The target is a bacterial HTH hxlR-type domain-containing protein; proteins of this family are typically DNA-binding transcription regulators. The sequence used here may be only one domain of it.

Target sequence: MQSRRSPCPIACTLDLIGDRWTLLIIRDMMFFHKQRFEEFLDSPEGISTNILANRLKLLEELGLAEKQPYSNHSRRMSYQLTEKGQSLRPVLKTIMVWGLRQIPETTTPDE

The binder is a nanobody of 113 residues, numbered sequentially along the chain.

Starting binder sequence: EVQLVESGGGVVQPGGSLRLSCVASRISIDDFVMAWYRQTPGNQRDWLATIAYDDRTRYADSVKGRFTVSRDNAKNTVYLQMNSLRPEDTALYYCRDQIDGYWGQGTLVTVSS

Modelled complex:
Amino acid sequence: MQSRRSPCPIACTLDLIGDRWTLLIIRDMMFFHKQRFEEFLDSPEGISTNILANRLKLLEELGLAEKQPYSNHSRRMSYQLTEKGQSLRPVLKTIMVWGLRQIPETTTPDE
Amino acid sequence: EVQLVESGGGVVQPGGSLRLSCVASRISIDDFVMAWYRQTPGNQRDWLATIAYDDRTRYADSVKGRFTVSRDNAKNTVYLQMNSLRPEDTALYYCRDQIDGYWGQGTLVTVSS
């Protein structure tokens, strides 16, 4: 069930996606069409392989992303956002706009 | 509201070239991530290429080496240069604002003899 700090929807949302990495992985899928593990490692924030593997697994468990074989003959996986994951687009946009307005020398997202 | 208008589609013979344009309004593309997709009937839209605000580009394997995405910020326009066209490139081509998620109406490319 549910180990929740409170029923506050902000708190509940932070419990799912409020770490330093999860929204950046979603950004990479959503804005830059990154789908393969190695593509996420190229992101400028420098995520480690261990953290990335953990966060991709979490995204699947939460129903925000899903994976499939990259091709019929490949063991490598391709990740993509579900409809639920895609629904985070306004959240990412709002975070970006706030950062651009309030944090000096930021720019729009880069891959 | 954002508007994206694609143009430049048409009928071309195999091996030919076309240049598609996507004119944006109500956004400045120099602050955005823009992309091209295509769709054949009965299928989902397939990602082809992305251009970021710093002109970095990414391409789907199926078009890498044949298609080039570029932009002209003064004209608020994104381009897709398509070379060495094949019959399987026949599709409706869409421009997309990846940040806001808006799509254009599409421009039809037909590759046939």

The site combines a greasy, partly basic helical surface (M30, F31, F32, R89, K93, M96, with the acidic E39) and loops that include H33, K34 and Y70 and a tail, T107 to E111, ending in the acids D110 and E111. In the starting binder, CDR3 lies on F31, R89, K93 and M96, while CDR2 reaches F32, H33, E39 and the tail. Every structure and every effect on binding described here is a model's prediction, not an experimental finding.

Each design below is compared with the parent, the best design so far.

### Design 1: Q98E

The substitution Q98E gives a CDR3 residue a negative charge. Predicted affinity decreases, and the parent stays. In the parent, the side chain of Q98 hydrogen-bonds to the backbone of the target's F31 and packs against that residue, while its own backbone bonds to R89. The model cannot place E98 reliably. Losing the neutral amide may be what costs, even with the basic R89 nearby.

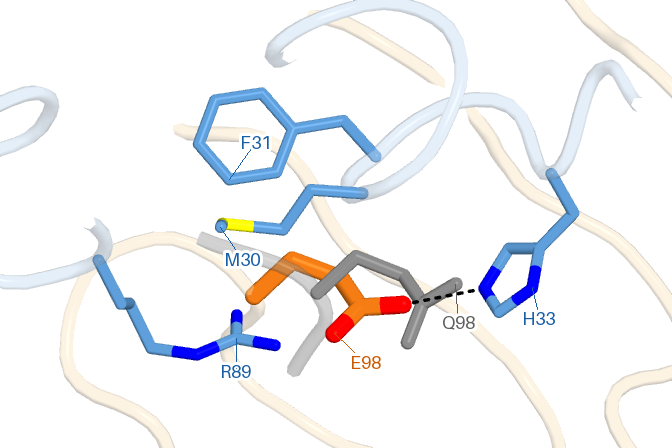
Close-up of Q98E with the target's M30, F31, H33 and R89 in blue, the old side chain in gray and the new one in orange. Here and below, any dashes link polar atoms that lie close in one sampled model; the text counts only contacts that most of the models share.

### Design 2: G101E

G101E puts a long acidic side chain where CDR3 has none. The design is inferior to the parent by the score and is set aside. G101 only grazes the target's R89, and no dependable position emerges for E101. Opposite charges should attract here, so the added bulk probably outweighs that benefit.

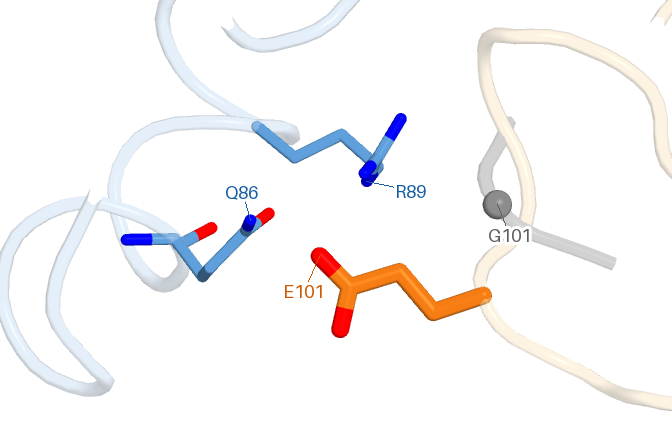
G101E laid onto the pose of the earlier design, with the target's Q86 and R89.

### Design 3: D31T + R56K + I99Y

Three substitutions, D31T in CDR1, R56K in CDR2 and I99Y in CDR3, are made together. The combination is expected to reduce affinity, and the parent is kept. D31 uses its backbone to bond to the target's T108; R56 forms a salt bridge with D110 and a hydrogen bond to the backbone of E111; I99 packs on F31, K93 and M96. The new contacts are uncertain. R56K keeps the positive charge, so the larger, more polar tyrosine is one plausible cause, but the design cannot separate the three.

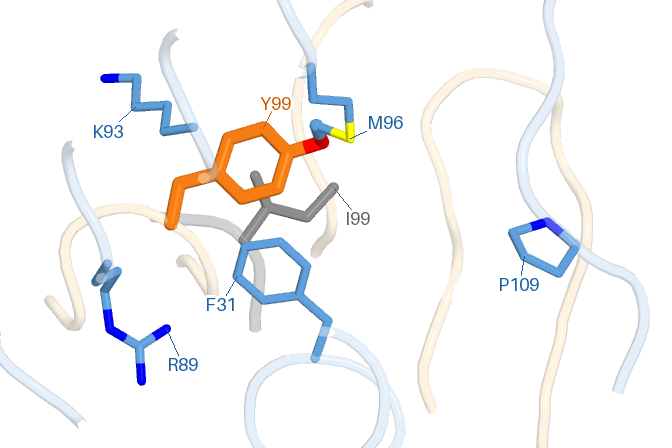
Close-up of I99Y with the target's F31, R89, K93, M96 and P109.

### Design 4: F32V + R56I

F32V trims an aromatic side chain in CDR1, and R56I replaces a charged one in CDR2 with a greasy one. Predicted affinity is lower than the parent's, so neither change is carried forward. F32 makes only slight contact with the target's T108, whereas R56 pairs with D110 and bonds to the backbone of E111. The variant's pose is unreliable, but isoleucine cannot form a salt bridge, which probably matters beside two acids.

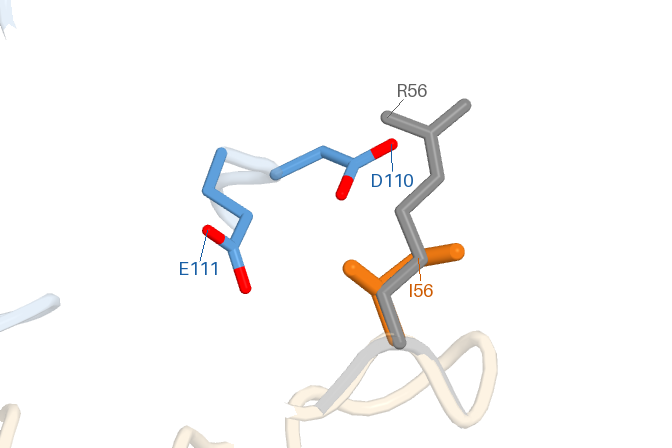
R56I laid onto the pose of the earlier design, with the target's D110 and E111.

### Design 5: I29S + D31N + D55G

I29S and D31N alter CDR1, and D55G alters CDR2. Predicted affinity increases, and this design becomes the parent. The contacts do not readily explain the gain: S29, N31 and G55 all lack a steady contact, and the backbone bond from position 31 to the target's T108 disappears. Elsewhere, R58 now packs on F32, while Y53 loses its packing on T108. Removing two negative charges from a binder that faces D110 and E111 may help, though the three substitutions are not tested apart.

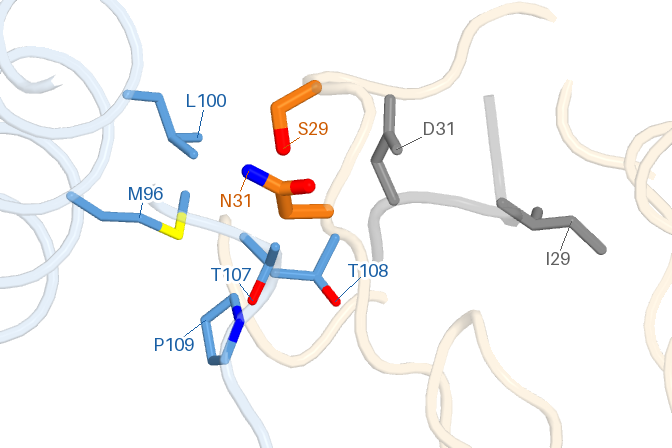
Close-up of D31N and I29S with the target's M96, L100, T107, T108 and P109.

### Design 6: R56I

R56I is now tried alone, on the new parent. It is inferior by the score and is not kept. R56 has no steady contact in this parent, so a lost contact cannot be the explanation, and the placement of I56 is in doubt. The loss of a positive charge in a region close to the target's acidic tail remains a possible reason.

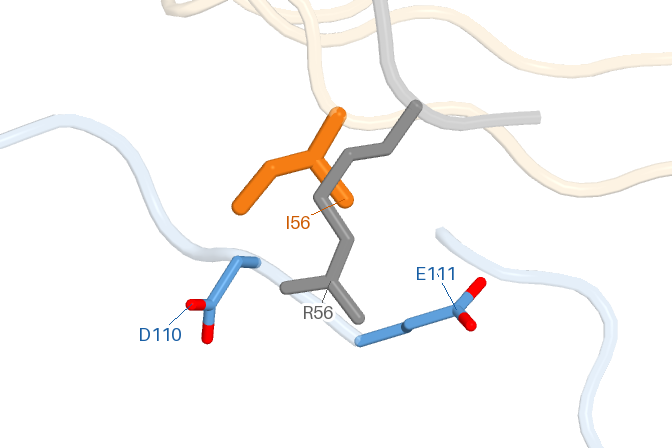
Close-up of R56I with the target's D110 and E111.

### Design 7: V33I + R56H + R58N

This design joins V33I in CDR1 with R56H and R58N in CDR2. Predicted affinity is much lower, and the parent stands. V33 packs on the target's F31 and F32, and R56 has no steady contact. R58 does far more: its side chain bonds to the backbone of F32 and H33, packs on F32 and K34, and forms a salt bridge with E39. No trustworthy pose shows what replaces this. Asparagine is shorter and uncharged, so losing the pairing with E39 is a likely contributor, not a proven one.

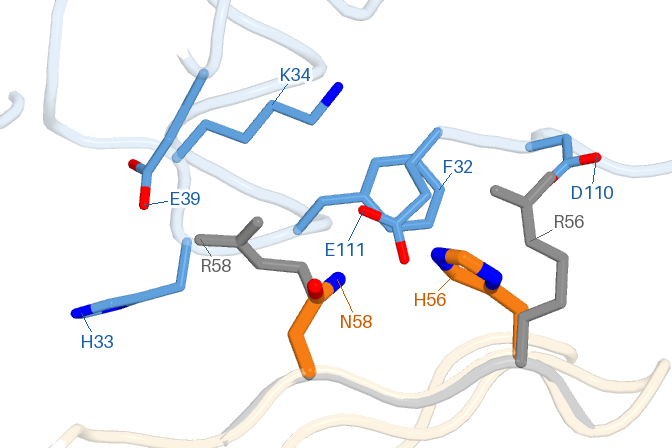
R58N and R56H laid onto the pose of the earlier design, with the target's F32, H33, K34, E39, D110 and E111.

### Design 8: I99Y

I99Y is made by itself in CDR3. It is expected to reduce affinity, and the parent keeps its isoleucine. I99 packs on the target's F31, K93 and M96; how Y99 would sit is unclear. With no other substitution involved, the loss belongs to tyrosine, whose size and hydroxyl group probably suit this greasy contact less well.

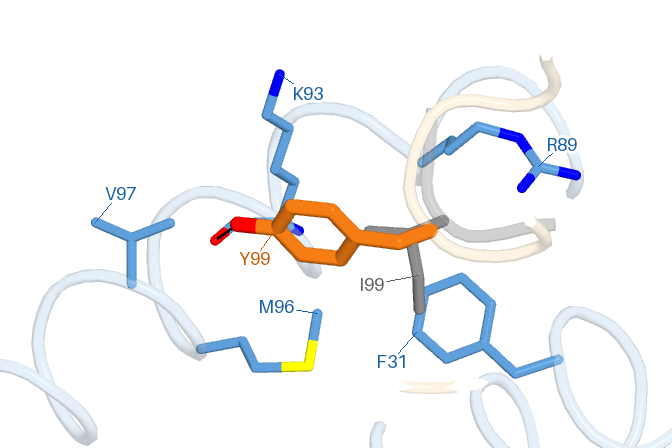
Close-up of I99Y with the target's F31, R89, K93, M96 and V97.

### Design 9: G101L

G101L places a greasy, branched side chain at the CDR3 glycine. Predicted affinity decreases sharply, and the substitution is dropped. G101 again makes only marginal contact with the target's R89, and L101 has no well-defined placement. Since an acidic side chain also does poorly here, bulk looks a likelier problem than charge.

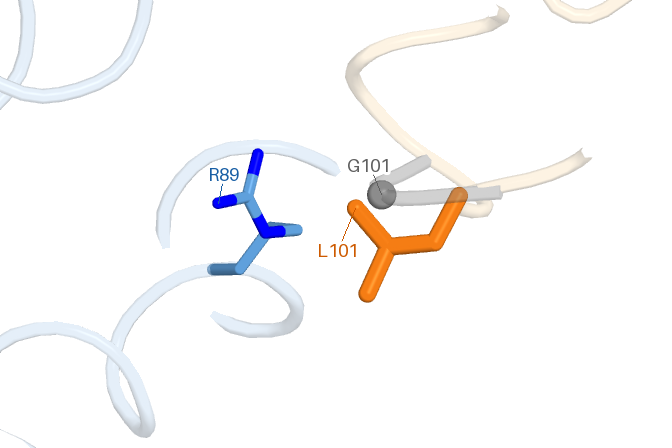
Close-up of G101L with the target's R89.

### Design 10: S29L + I99W

S29L returns a greasy residue to CDR1, and I99W brings the largest natural side chain into CDR3. The pair is far inferior to the parent by the score and goes no further. S29 touches nothing steadily, while I99 packs on the target's F31, K93 and M96. The model is unsure of the new arrangement. Tryptophan is probably too large for isoleucine's place, although S29L may share the blame.

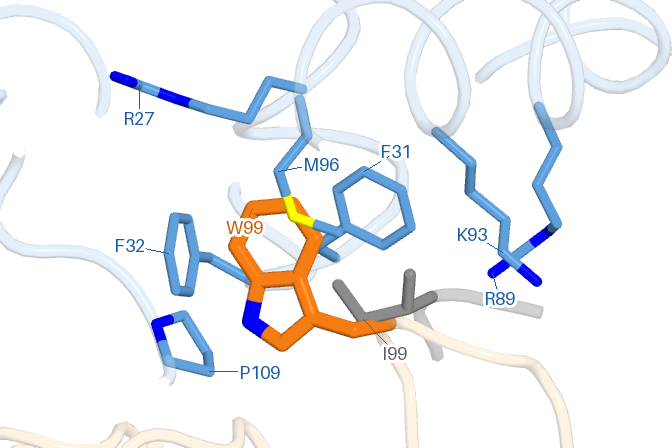
Close-up of I99W with the target's R27, F31, F32, R89, K93, M96 and P109.

### Design 11: R96H + Q98V

Two CDR3 substitutions, R96H and Q98V, are combined. Predicted affinity is lower, and the parent remains. R96 sits near the target's R89, a like charge, so weakening its charge might have been expected to help. Q98 packs on F31 and bonds through its backbone to R89. The variant's contacts cannot be read with confidence. Like Q98E, Q98V removes the neutral polar amide, which may explain part of the loss.

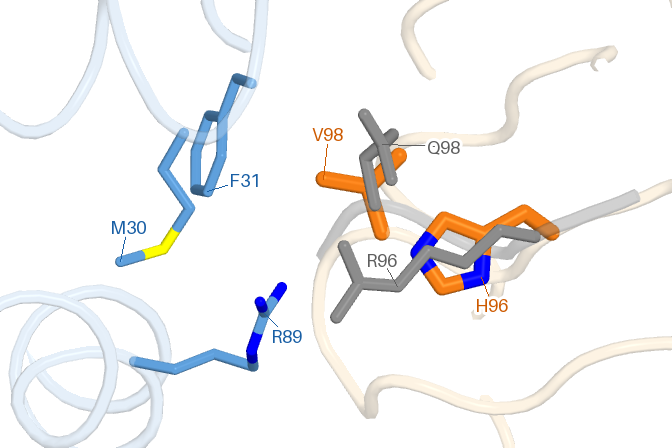
Close-up of Q98V and R96H with the target's M30, F31 and R89.

### Design 12: R56K + R58S

R56K preserves a positive charge in CDR2, while R58S removes one. Predicted affinity is far lower than the parent's, and both substitutions are rejected. R56 has no steady contact, but R58 bonds to the backbone of the target's F32 and H33, packs on F32 and K34, and pairs with E39. The variant's pose is not dependable. Serine is too short and uncharged to stand in for arginine, so R58S is the more likely source of the loss.

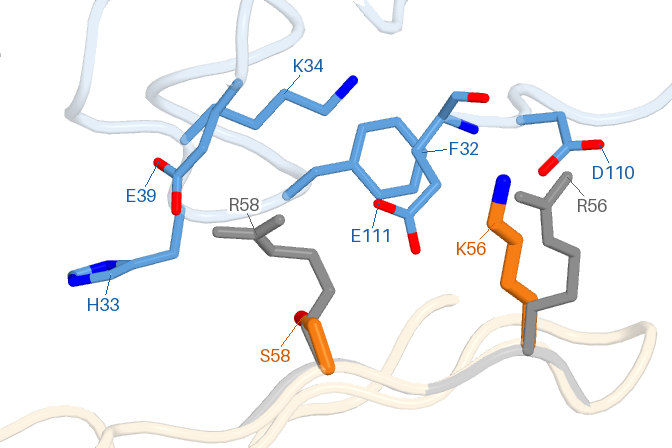
R58S and R56K laid onto the pose of the earlier design, with the target's F32, H33, K34, E39, D110 and E111.

### Design 13: S28D + V33T + R56K

S28D and V33T change CDR1, and R56K changes CDR2. The set is expected to reduce affinity, leaving the parent in place. Only V33 has steady contacts there, packing on the target's F31 and F32; S28 and R56 have none. The new side chains cannot be positioned firmly. Threonine is more polar than valine and may suit the two phenylalanines less, but the contributions are not separated.

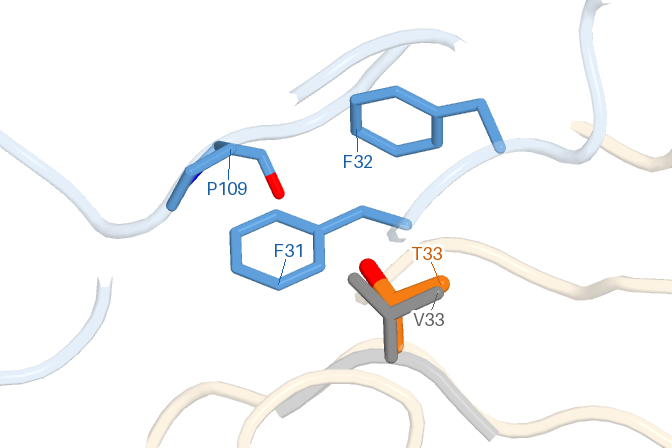
Close-up of V33T with the target's F31, F32 and P109.

### Design 14: F32V + Y53R

F32V in CDR1 is paired with Y53R in CDR2. Predicted affinity is higher, and the design becomes the parent. Neither F32 nor Y53 has a steady contact beforehand. Afterwards V32 packs on the target's T108, which R53 only brushes. The smaller valine may settle better against T108, but the gain belongs to the pair.

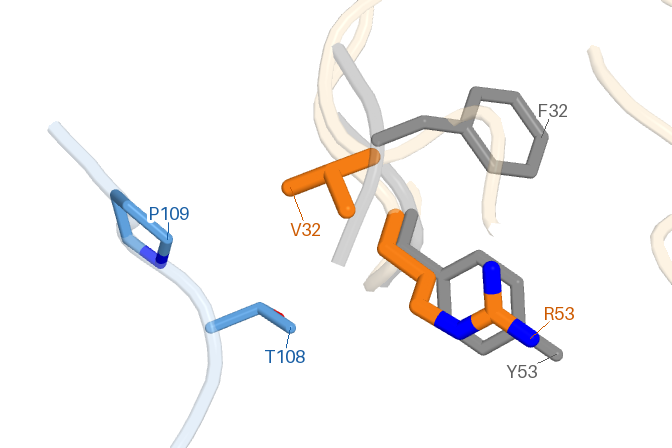
Close-up of F32V and Y53R with the target's T108 and P109.

### Design 15: R56I

R56I returns alone, on the new parent. It is again inferior by the score, and arginine stays. Here R56 packs on the target's D110, whereas I56 has no steady contact. R58 also loses its packing on E111, and D54 no longer lies close to D110, a like charge. Even that apparent relief does not rescue the design, probably because isoleucine offers the acidic tail no positive charge.

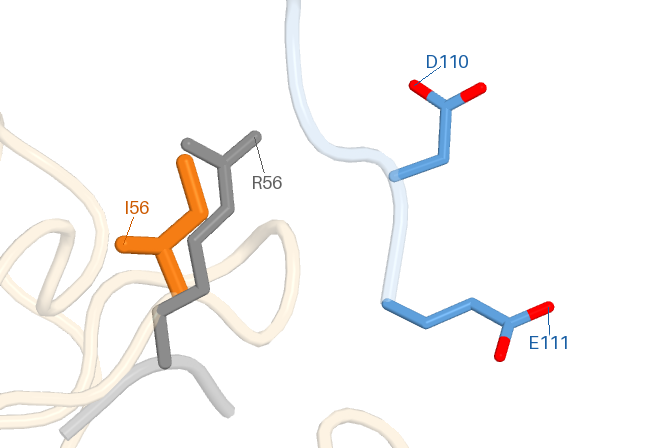
Close-up of R56I with the target's D110 and E111.

### Design 16: D54K

D54K reverses a charge in CDR2. Predicted affinity increases greatly, and the design becomes the parent. D54 sits near the target's D110, acid facing acid. K54 instead packs on D110 and hydrogen-bonds to T107. R56 gains packing on E111 as R58 loses it. Replacing repulsion with attraction is the likely reason, and no other substitution shares the credit.

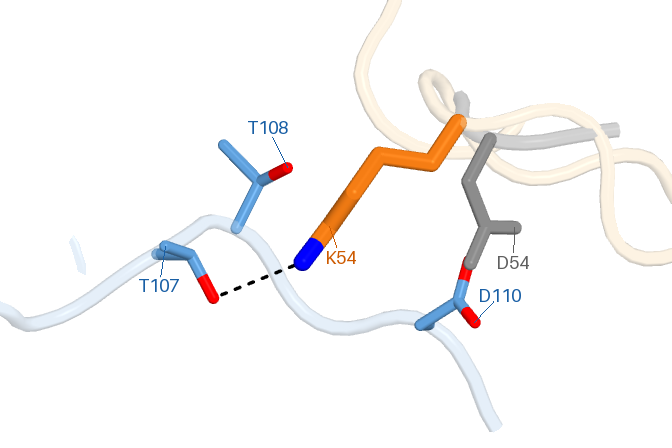
Close-up of D54K with the target's T107, T108 and D110.

### Design 17: V32L + T50E + I99V

V32L in CDR1, T50E in CDR2 and I99V in CDR3 are combined. Predicted affinity falls far below the parent's, and none is kept. L32 holds on to T108 and adds packing on the target's M96, and E50 still packs on F32, as T50 does. V99 keeps F31 and gains a backbone bond to R89, but loses K93 and M96. D61 also loses its hydrogen bond to Y70. The shorter valine probably fills the CDR3 contact less well, though this need not account for the whole drop.

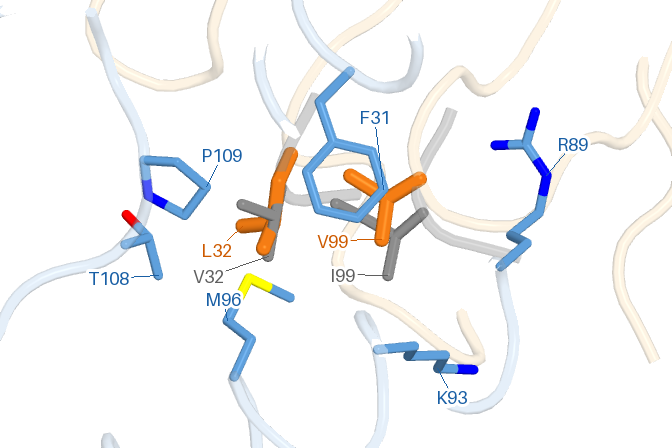
Close-up of I99V and V32L with the target's F31, R89, K93, M96, T108 and P109.

### Design 18: I99L + D100E

I99L and D100E are both conservative changes in CDR3. Predicted affinity nevertheless decreases, and the parent is retained. L99 still packs on the target's F31, K93 and M96, and E100 still packs on K93 and forms its salt bridge. The one listed loss is the hydrogen bond from D61 to Y70, so the contacts explain little. Small differences in side-chain shape or length may matter.

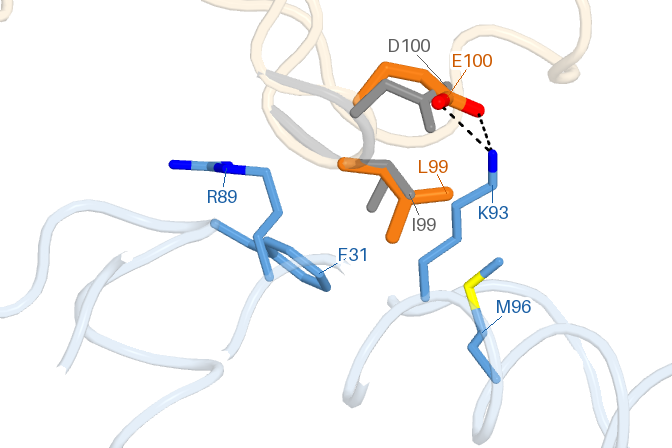
Close-up of I99L and D100E with the target's F31, R89, K93 and M96.

### The best design and what this target wants

The best design overall is Design 16, which carries I29S, D31N, F32V, Y53R, D54K and D55G. Its predicted affinity is far higher than that of the starting binder.

Final binder sequence: EVQLVESGGGVVQPGGSLRLSCVASRISSDNVVMAWYRQTPGNQRDWLATIARKGRTRYADSVKGRFTVSRDNAKNTVYLQMNSLRPEDTALYYCRDQIDGYWGQGTLVTVSS

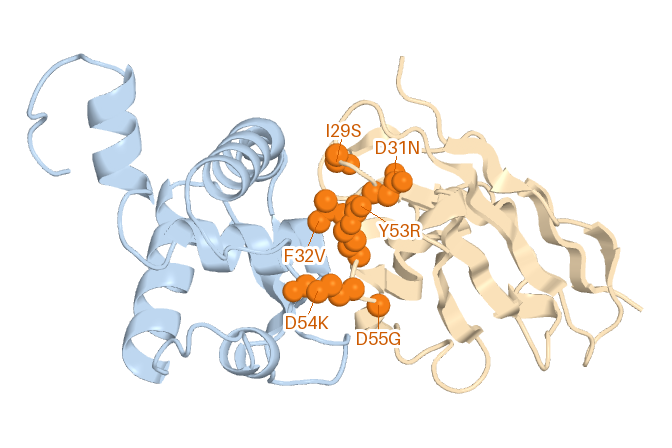
The whole final complex, with the target pale blue, the binder pale orange and the side chains that differ from the start shown as orange spheres.

The predictions favor positive charge in CDR2 facing the target's acidic tail. Lysine at position 54 is the clearest case, reaching T107 and D110, and aspartate there is best avoided. Arginine suits position 56, where isoleucine alone does worse on two different parents; lysine and histidine appear only in losing combinations. R58 looks important for its salt bridge with E39 and its bonds to the backbone of F32 and H33, yet its short, uncharged replacements were never tested alone.

In CDR3, position 99 favors isoleucine against F31, K93 and M96. Tyrosine is worse by itself, and tryptophan, valine and leucine fare no better in combinations. Glutamine suits position 98: glutamate alone lowers predicted affinity, as does valine alongside R96H. Position 101 favors glycine, since both larger side chains tried there do worse. D100 pairs with K93 and is worth keeping, although glutamate was tried only with I99L.

In CDR1, valine at position 33 packs on F32, and its replacements were tested only in losing groups. Valine at position 32 accompanies a gain made jointly with Y53R. The benefit of I29S, D31N and D55G is likewise shared, so these are sensible starting choices rather than individually proven ones.